# Mutating a minibinder against a lettuce-family Myb/SANT-like protein

The target was a Myb/SANT-like domain-containing protein from *Lactuca virosa*; the sequence used may represent a single domain.

Target sequence: MDSNTERRLPLWDTPTHMVFVELCLNEARLGNKPGSHFNKAGYDNLINNMKEQTGKTLNHKQIKIDWESMKRDWRLFDRLMRLESGIGWDPVNKSIVASSEWWDEKIKVDKDYDKFRGKNLEMYQTHYVALFRDYVTVGDIS

The site was largely helical and rich in basic side chains. It included a stretch carrying target H60, K61, K64, I65, E68, K71, R72, R75 and R79, together with a loop containing S36 and H37. The starting design was a 67-residue minibinder with three helices.

Starting binder sequence: MSEPELYREIRASLEALDDEEIQAFMEAEDEFKASLDPDLSEEEKEELLFDFQLDFLRRLDAARRAQ

All structures and outcomes described here were computed, and no affinity was measured. At each step, one or two mutations were made in the best binder so far, termed the reference, and the variant was compared with it.

## Step 1: K33D

In the starting design, binder K33 in helix 2 rested against target H37. Replacing it with aspartate raised the predicted affinity, and the variant became the reference. D33 only grazed target G35, S36 and H37, while binder E29 gained contact with H37. Because D33 made no strong contact itself, the benefit may have come from exchanging a positive charge for a negative one near a basic surface.

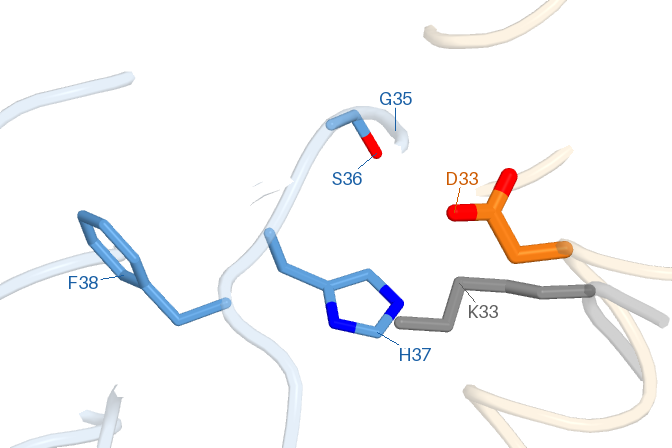
K33D beside target G35, S36, H37 and F38, with the old side chain in gray, the new one in orange and target residues in blue. The close-ups each come from a single predicted structure, whose polar contacts are dashed; only those that persist from model to model count as bonds in the text.

## Step 2: E3R and L14I

Both mutations lay in helix 1, where E3 formed salt bridges with target R75 and R79, and L14 contacted target I65. Predicted affinity was lower, so the reference was retained. R3 placed a positive charge near target R75, whereas I14 touched target K61, K64 and I65. Repulsion at position 3 was a plausible cause, although the mutations were not tested separately.

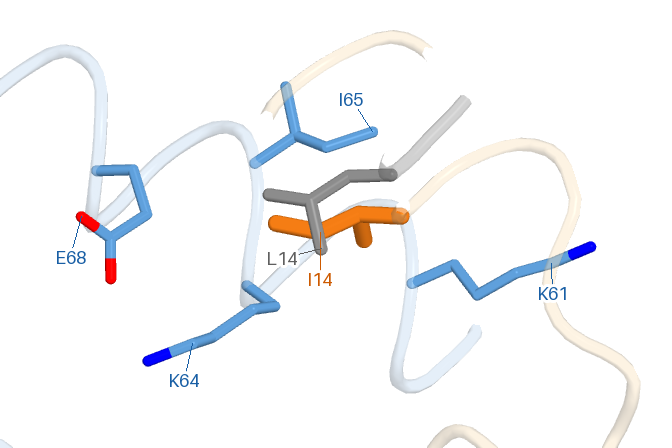
L14I with target K61, K64, I65 and E68.

## Step 3: R11T and I22E

R11 in helix 1 made marginal contact with target L9, I65 and S69, and I22 in helix 2 lay against target K61. The double mutant had much lower predicted affinity and was discarded. T11 contacted target I65 and E22 remained against K61, but binder Q23 lost its hydrogen bond to target H60. A carboxylate may be poorly suited to packing along the hydrocarbon part of a lysine, though R11T could also have contributed.

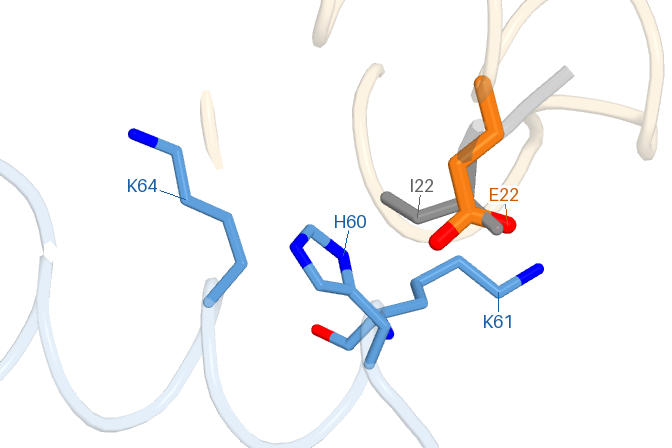
I22E with target H60, K61 and K64.

## Step 4: E15D

E15 in helix 1 made a backbone hydrogen bond to target K61 and leaned on target I65. Shortening it to aspartate lowered the predicted affinity, and the mutation was not kept. The hydrogen bond survived, but the I65 contact disappeared. Since the charge was unchanged, the loss probably reflected shorter reach, perhaps compounded by aspartate's weaker preference for helices.

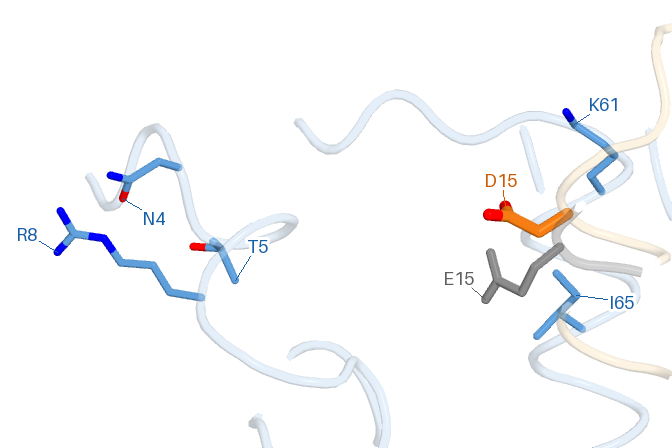
E15D with target N4, T5, R8, K61 and I65.

## Step 5: E15D and I22T

E15D was next combined with a threonine at position 22. In the reference, E15 engaged target K61 and I65, and I22 touched K61. This variant also fell below the reference in predicted affinity and was set aside. D15 again lacked the I65 contact, while T22 touched target H60 and K61. E15D was unfavorable alone, so the effect of I22T remained unclear.

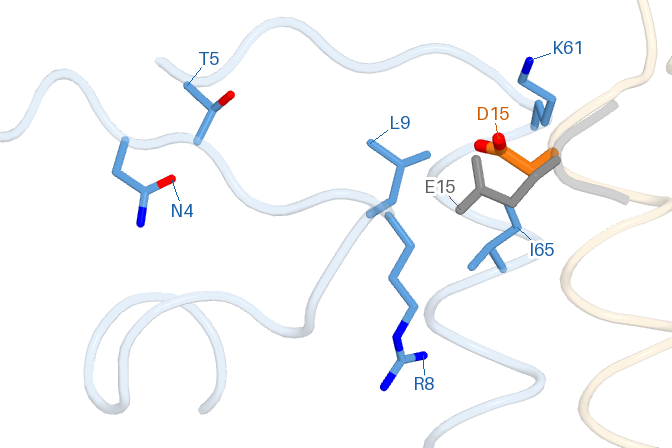
E15D with target N4, T5, R8, L9, K61 and I65.

## Step 6: E3Q and M26Y

E3 paired with target R75 and R79, while M26 in helix 2 sat against target Y43 and H60. Predicted affinity dropped sharply, and neither mutation was carried forward. The variant could not be placed reliably on the target, leaving no contacts to interpret. A rigid tyrosine ring might not fit where flexible methionine did, but this was conjecture, and E3Q was not excluded as a cause.

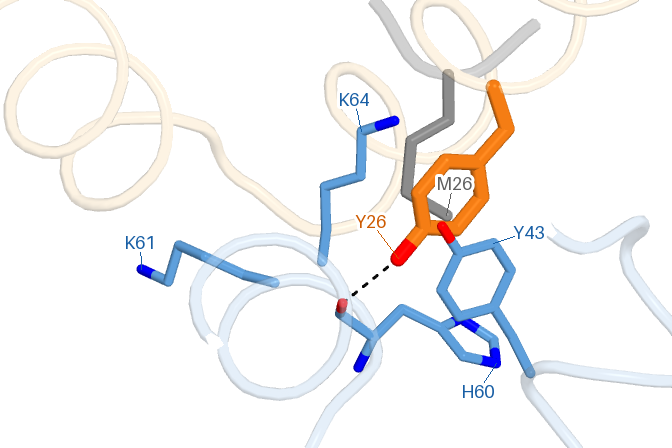
M26Y with target Y43, H60, K61 and K64.

## Step 7: E29A

E29 in helix 2 formed a salt bridge with target K64 and contacted target H37, while lying near the like-charged target E68. With alanine here, predicted affinity was much lower, and the reference stood. A29 scarcely reached H37, the salt bridge was gone, and binder Q53 lost its hydrogen bond to target E68. Binder L14 and M26 gained contact with K64 without making up the loss. The glutamate's interactions apparently outweighed any repulsion from E68.

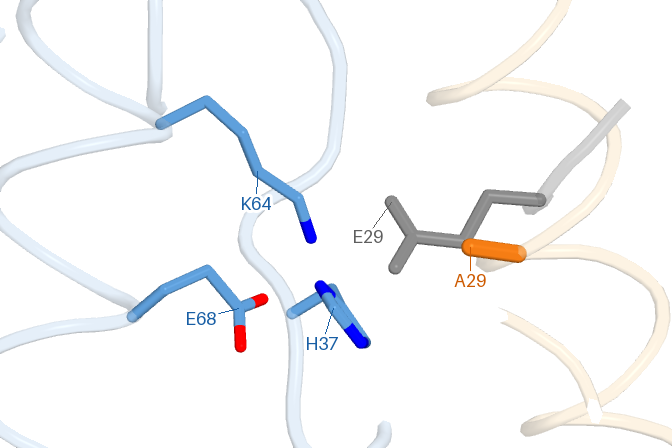
E29A with target H37, K64 and E68.

## Step 8: E42W

E42 in helix 3 contacted target Y135. Substituting tryptophan left predicted affinity essentially unchanged, and glutamate was retained. W42 lay against target F132 instead. Trading one aromatic partner for another seemed to offer no net advantage, even with a much larger side chain.

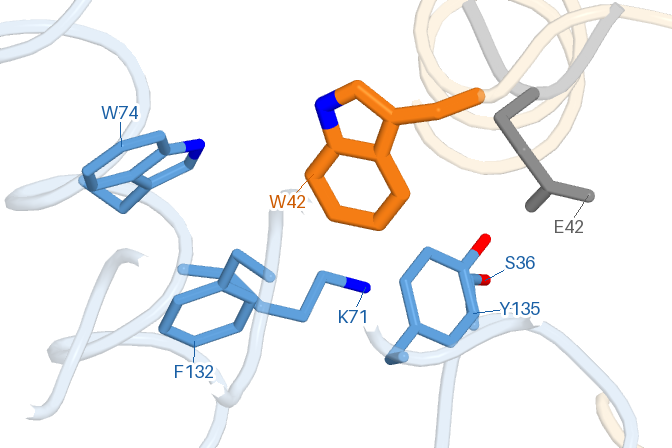
E42W with target S36, K71, W74, F132 and Y135.

## Step 9: E3M and E15H

Two helix 1 glutamates were replaced: E3, the partner of target R75 and R79, and E15, which engaged target K61 and I65. The result was a lower predicted affinity, and the variant was dropped. M3 only brushed target R72, whereas H15 preserved both the backbone hydrogen bond and the I65 contact. Removing two negative charges opposite a basic surface may have been costly, but neither mutation could be singled out.

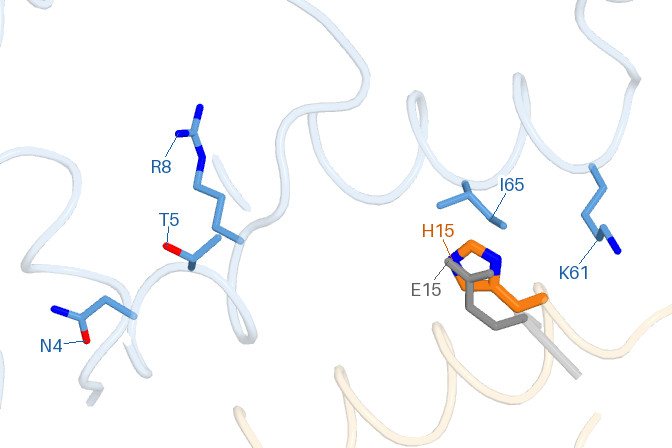
E15H with target N4, T5, R8, K61 and I65.

## Step 10: P4G and Q23F

P4 in helix 1 touched target D110, and Q23 in helix 2 hydrogen-bonded to target H60. Predicted affinity was higher with this pair, which was adopted into the reference. F23 rested on H60, while G4 made only faint contact with target R72, D110 and D112. Binder E3 and R8 also came near like charges, at target D110 and R72 respectively. Aromatic packing on the histidine could explain the gain, as could a more flexible start to helix 1.

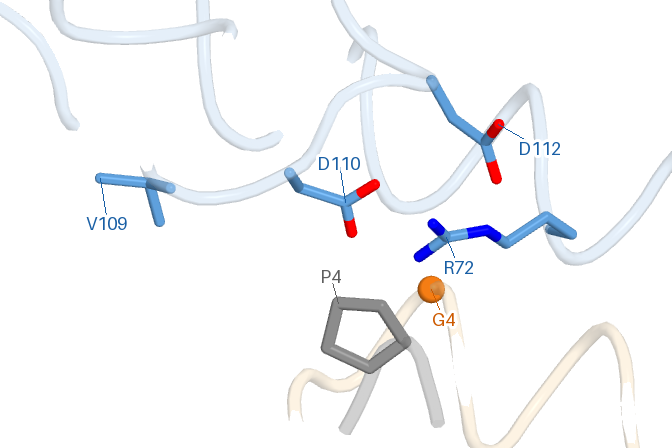
P4G with target R72, V109, D110 and D112.

## Step 11: E3N and D30N

In this reference, E3 formed salt bridges with target R72 and R79 but lay near target D110. D30 in helix 2 hydrogen-bonded to target H37. Converting both to asparagine had no clear effect on predicted affinity, so the reference was kept. N3 barely reached R72, and N30 hydrogen-bonded to the backbone of target F38. Binder E29 and E46 gained hydrogen bonds to target H37 and S36, respectively. These bonds and relief from D110 may have offset the lost salt bridges, which appeared dispensable in this context.

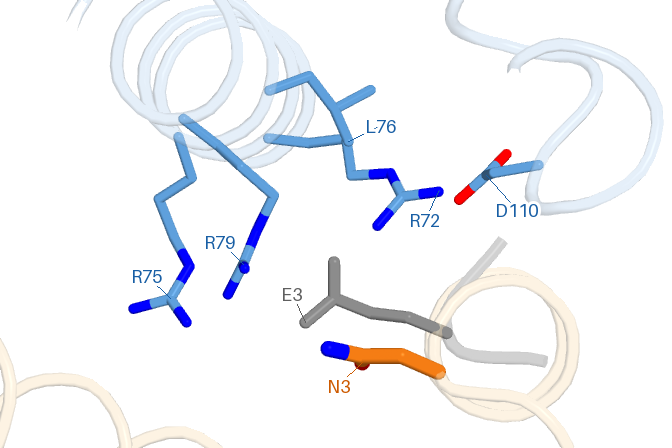
E3N with target R72, R75, L76, R79 and D110.

## Step 12: D30A

D30, which hydrogen-bonded to target H37, was changed to alanine. Predicted affinity stayed about the same, and the variant was not adopted. A30 had no persistent target contact, but binder E29 formed a hydrogen bond to H37 and binder L49 packed against it. Other residues thus seemed able to compensate for the aspartate.

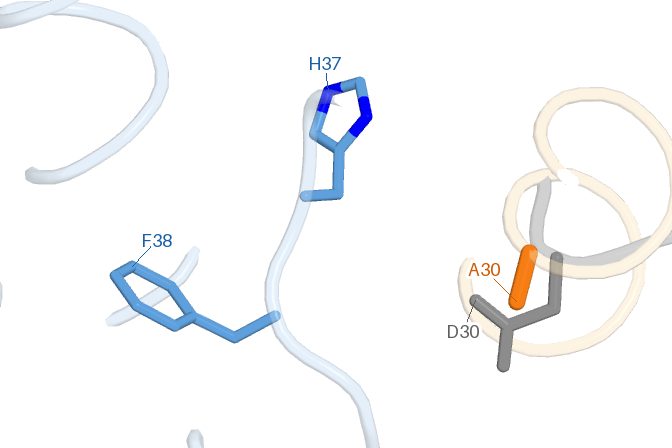
D30A with target H37 and F38.

## Step 13: L17A

L17, in the loop after helix 1, made a backbone hydrogen bond to target K61. The alanine variant was comparable in predicted affinity and did not replace the reference. A17 kept the same bond, as expected for a main-chain interaction, suggesting that the leucine side chain added little to the interface.

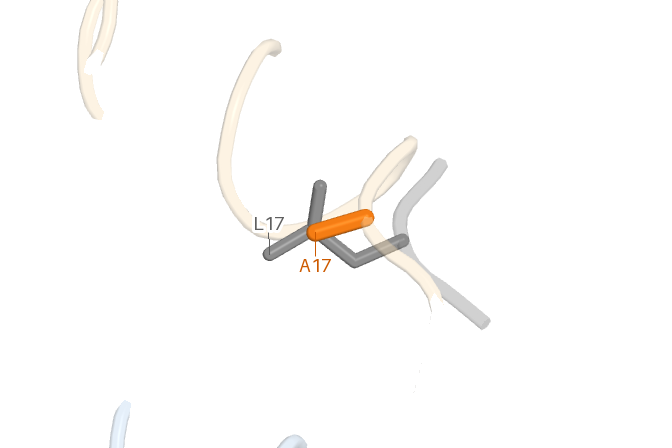
Close-up of L17A, with no target residue near enough to be drawn.

## Step 14: F23H and E29H

In helix 2, F23 lay on target H60, and E29 contacted target H37 and formed the salt bridge with target K64. Introducing both histidines gave a far lower predicted affinity, and the pair was rejected. H23 held no stable target contact. H29 still touched H37, but a hydrogen bond to K64 replaced the salt bridge. Together with E29A, this pointed to a need for negative charge at position 29, although lost packing at position 23 may have shared responsibility.

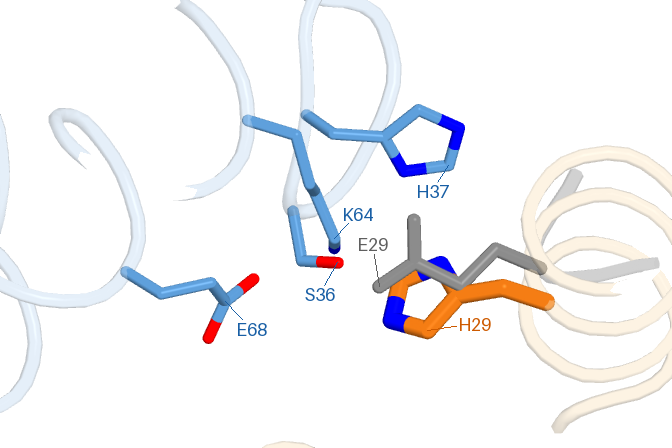
E29H with target S36, H37, K64 and E68.

## Step 15: R11I and Q53E

R11 now rested against target I65, and Q53 in helix 3 hydrogen-bonded to target E68. Little changed in predicted affinity, and neither mutation was kept. I11 maintained the I65 contact. E53 gained a salt bridge with target K71 but sat near the negative E68, so attraction and repulsion may have roughly cancelled.

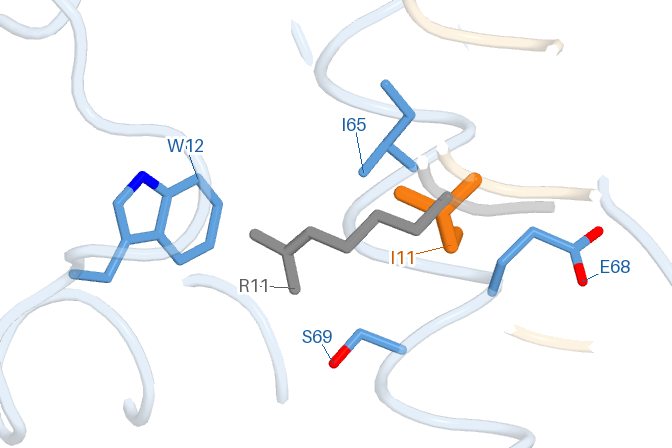
R11I with target W12, I65, E68 and S69.

## Step 16: I22L and D30A

I22 contacted target K61 and K64, while D30 hydrogen-bonded to target H37. Mutating them together produced a higher predicted affinity and a new reference. L22 packed against target H60 and K61, A30 touched H37, and binder D33 gained a hydrogen bond to H37. D30A alone had been neutral on the same background, so the gain probably came from I22L or from the combination. Leucine may have fitted better against H60 while keeping the position nonpolar.

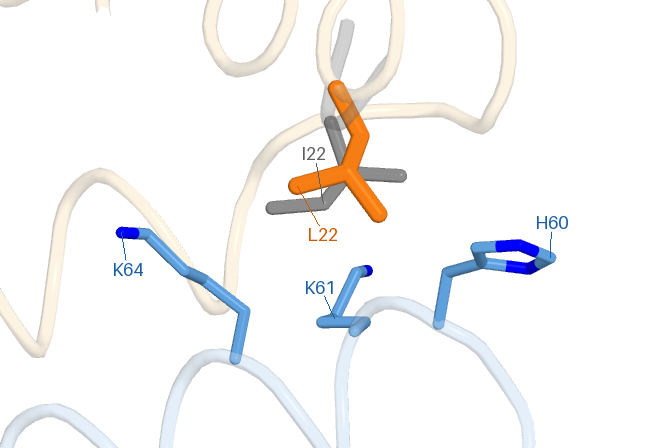
I22L with target H60, K61 and K64.

## Final design

The best design was the variant from step 16, carrying P4G, I22L, Q23F, D30A and K33D. Its predicted affinity was much higher than that of the starting binder, and its interface was modelled with confidence.

Final binder sequence: MSEGELYREIRASLEALDDEELFAFMEAEAEFDASLDPDLSEEEKEELLFDFQLDFLRRLDAARRAQ

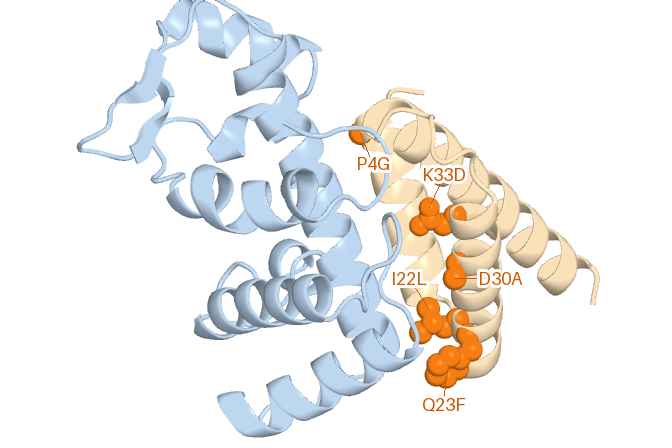
The final complex, with the target in pale blue, the binder in pale orange and side chains differing from the start as orange spheres.

## What the predictions favored

The predictions favored a binder whose second helix combined nonpolar packing with well-placed acids. Binder L22, F23 and M26 covered target H60, K61 and Y43. Binder E29 paired with target K64 and had the clearest support from a single mutation. Aspartate was preferred to lysine at binder position 33, beside target S36 and H37. In helix 1, glutamate at position 15 reached target I65 where aspartate did not.

Binder positions 17, 30 and 42 accepted the substitutions tried, and a simultaneous change at 11 and 53 was tolerated. Binder E3 paired with target arginines, but could become asparagine alongside D30N without clear cost.

The predictions argued most directly against removing the acid at binder position 29 or shortening the one at 15. Evidence from paired mutations, which was less certain, also discouraged arginine at 3, polar or charged side chains at 22, histidine at 23 and tyrosine at 26.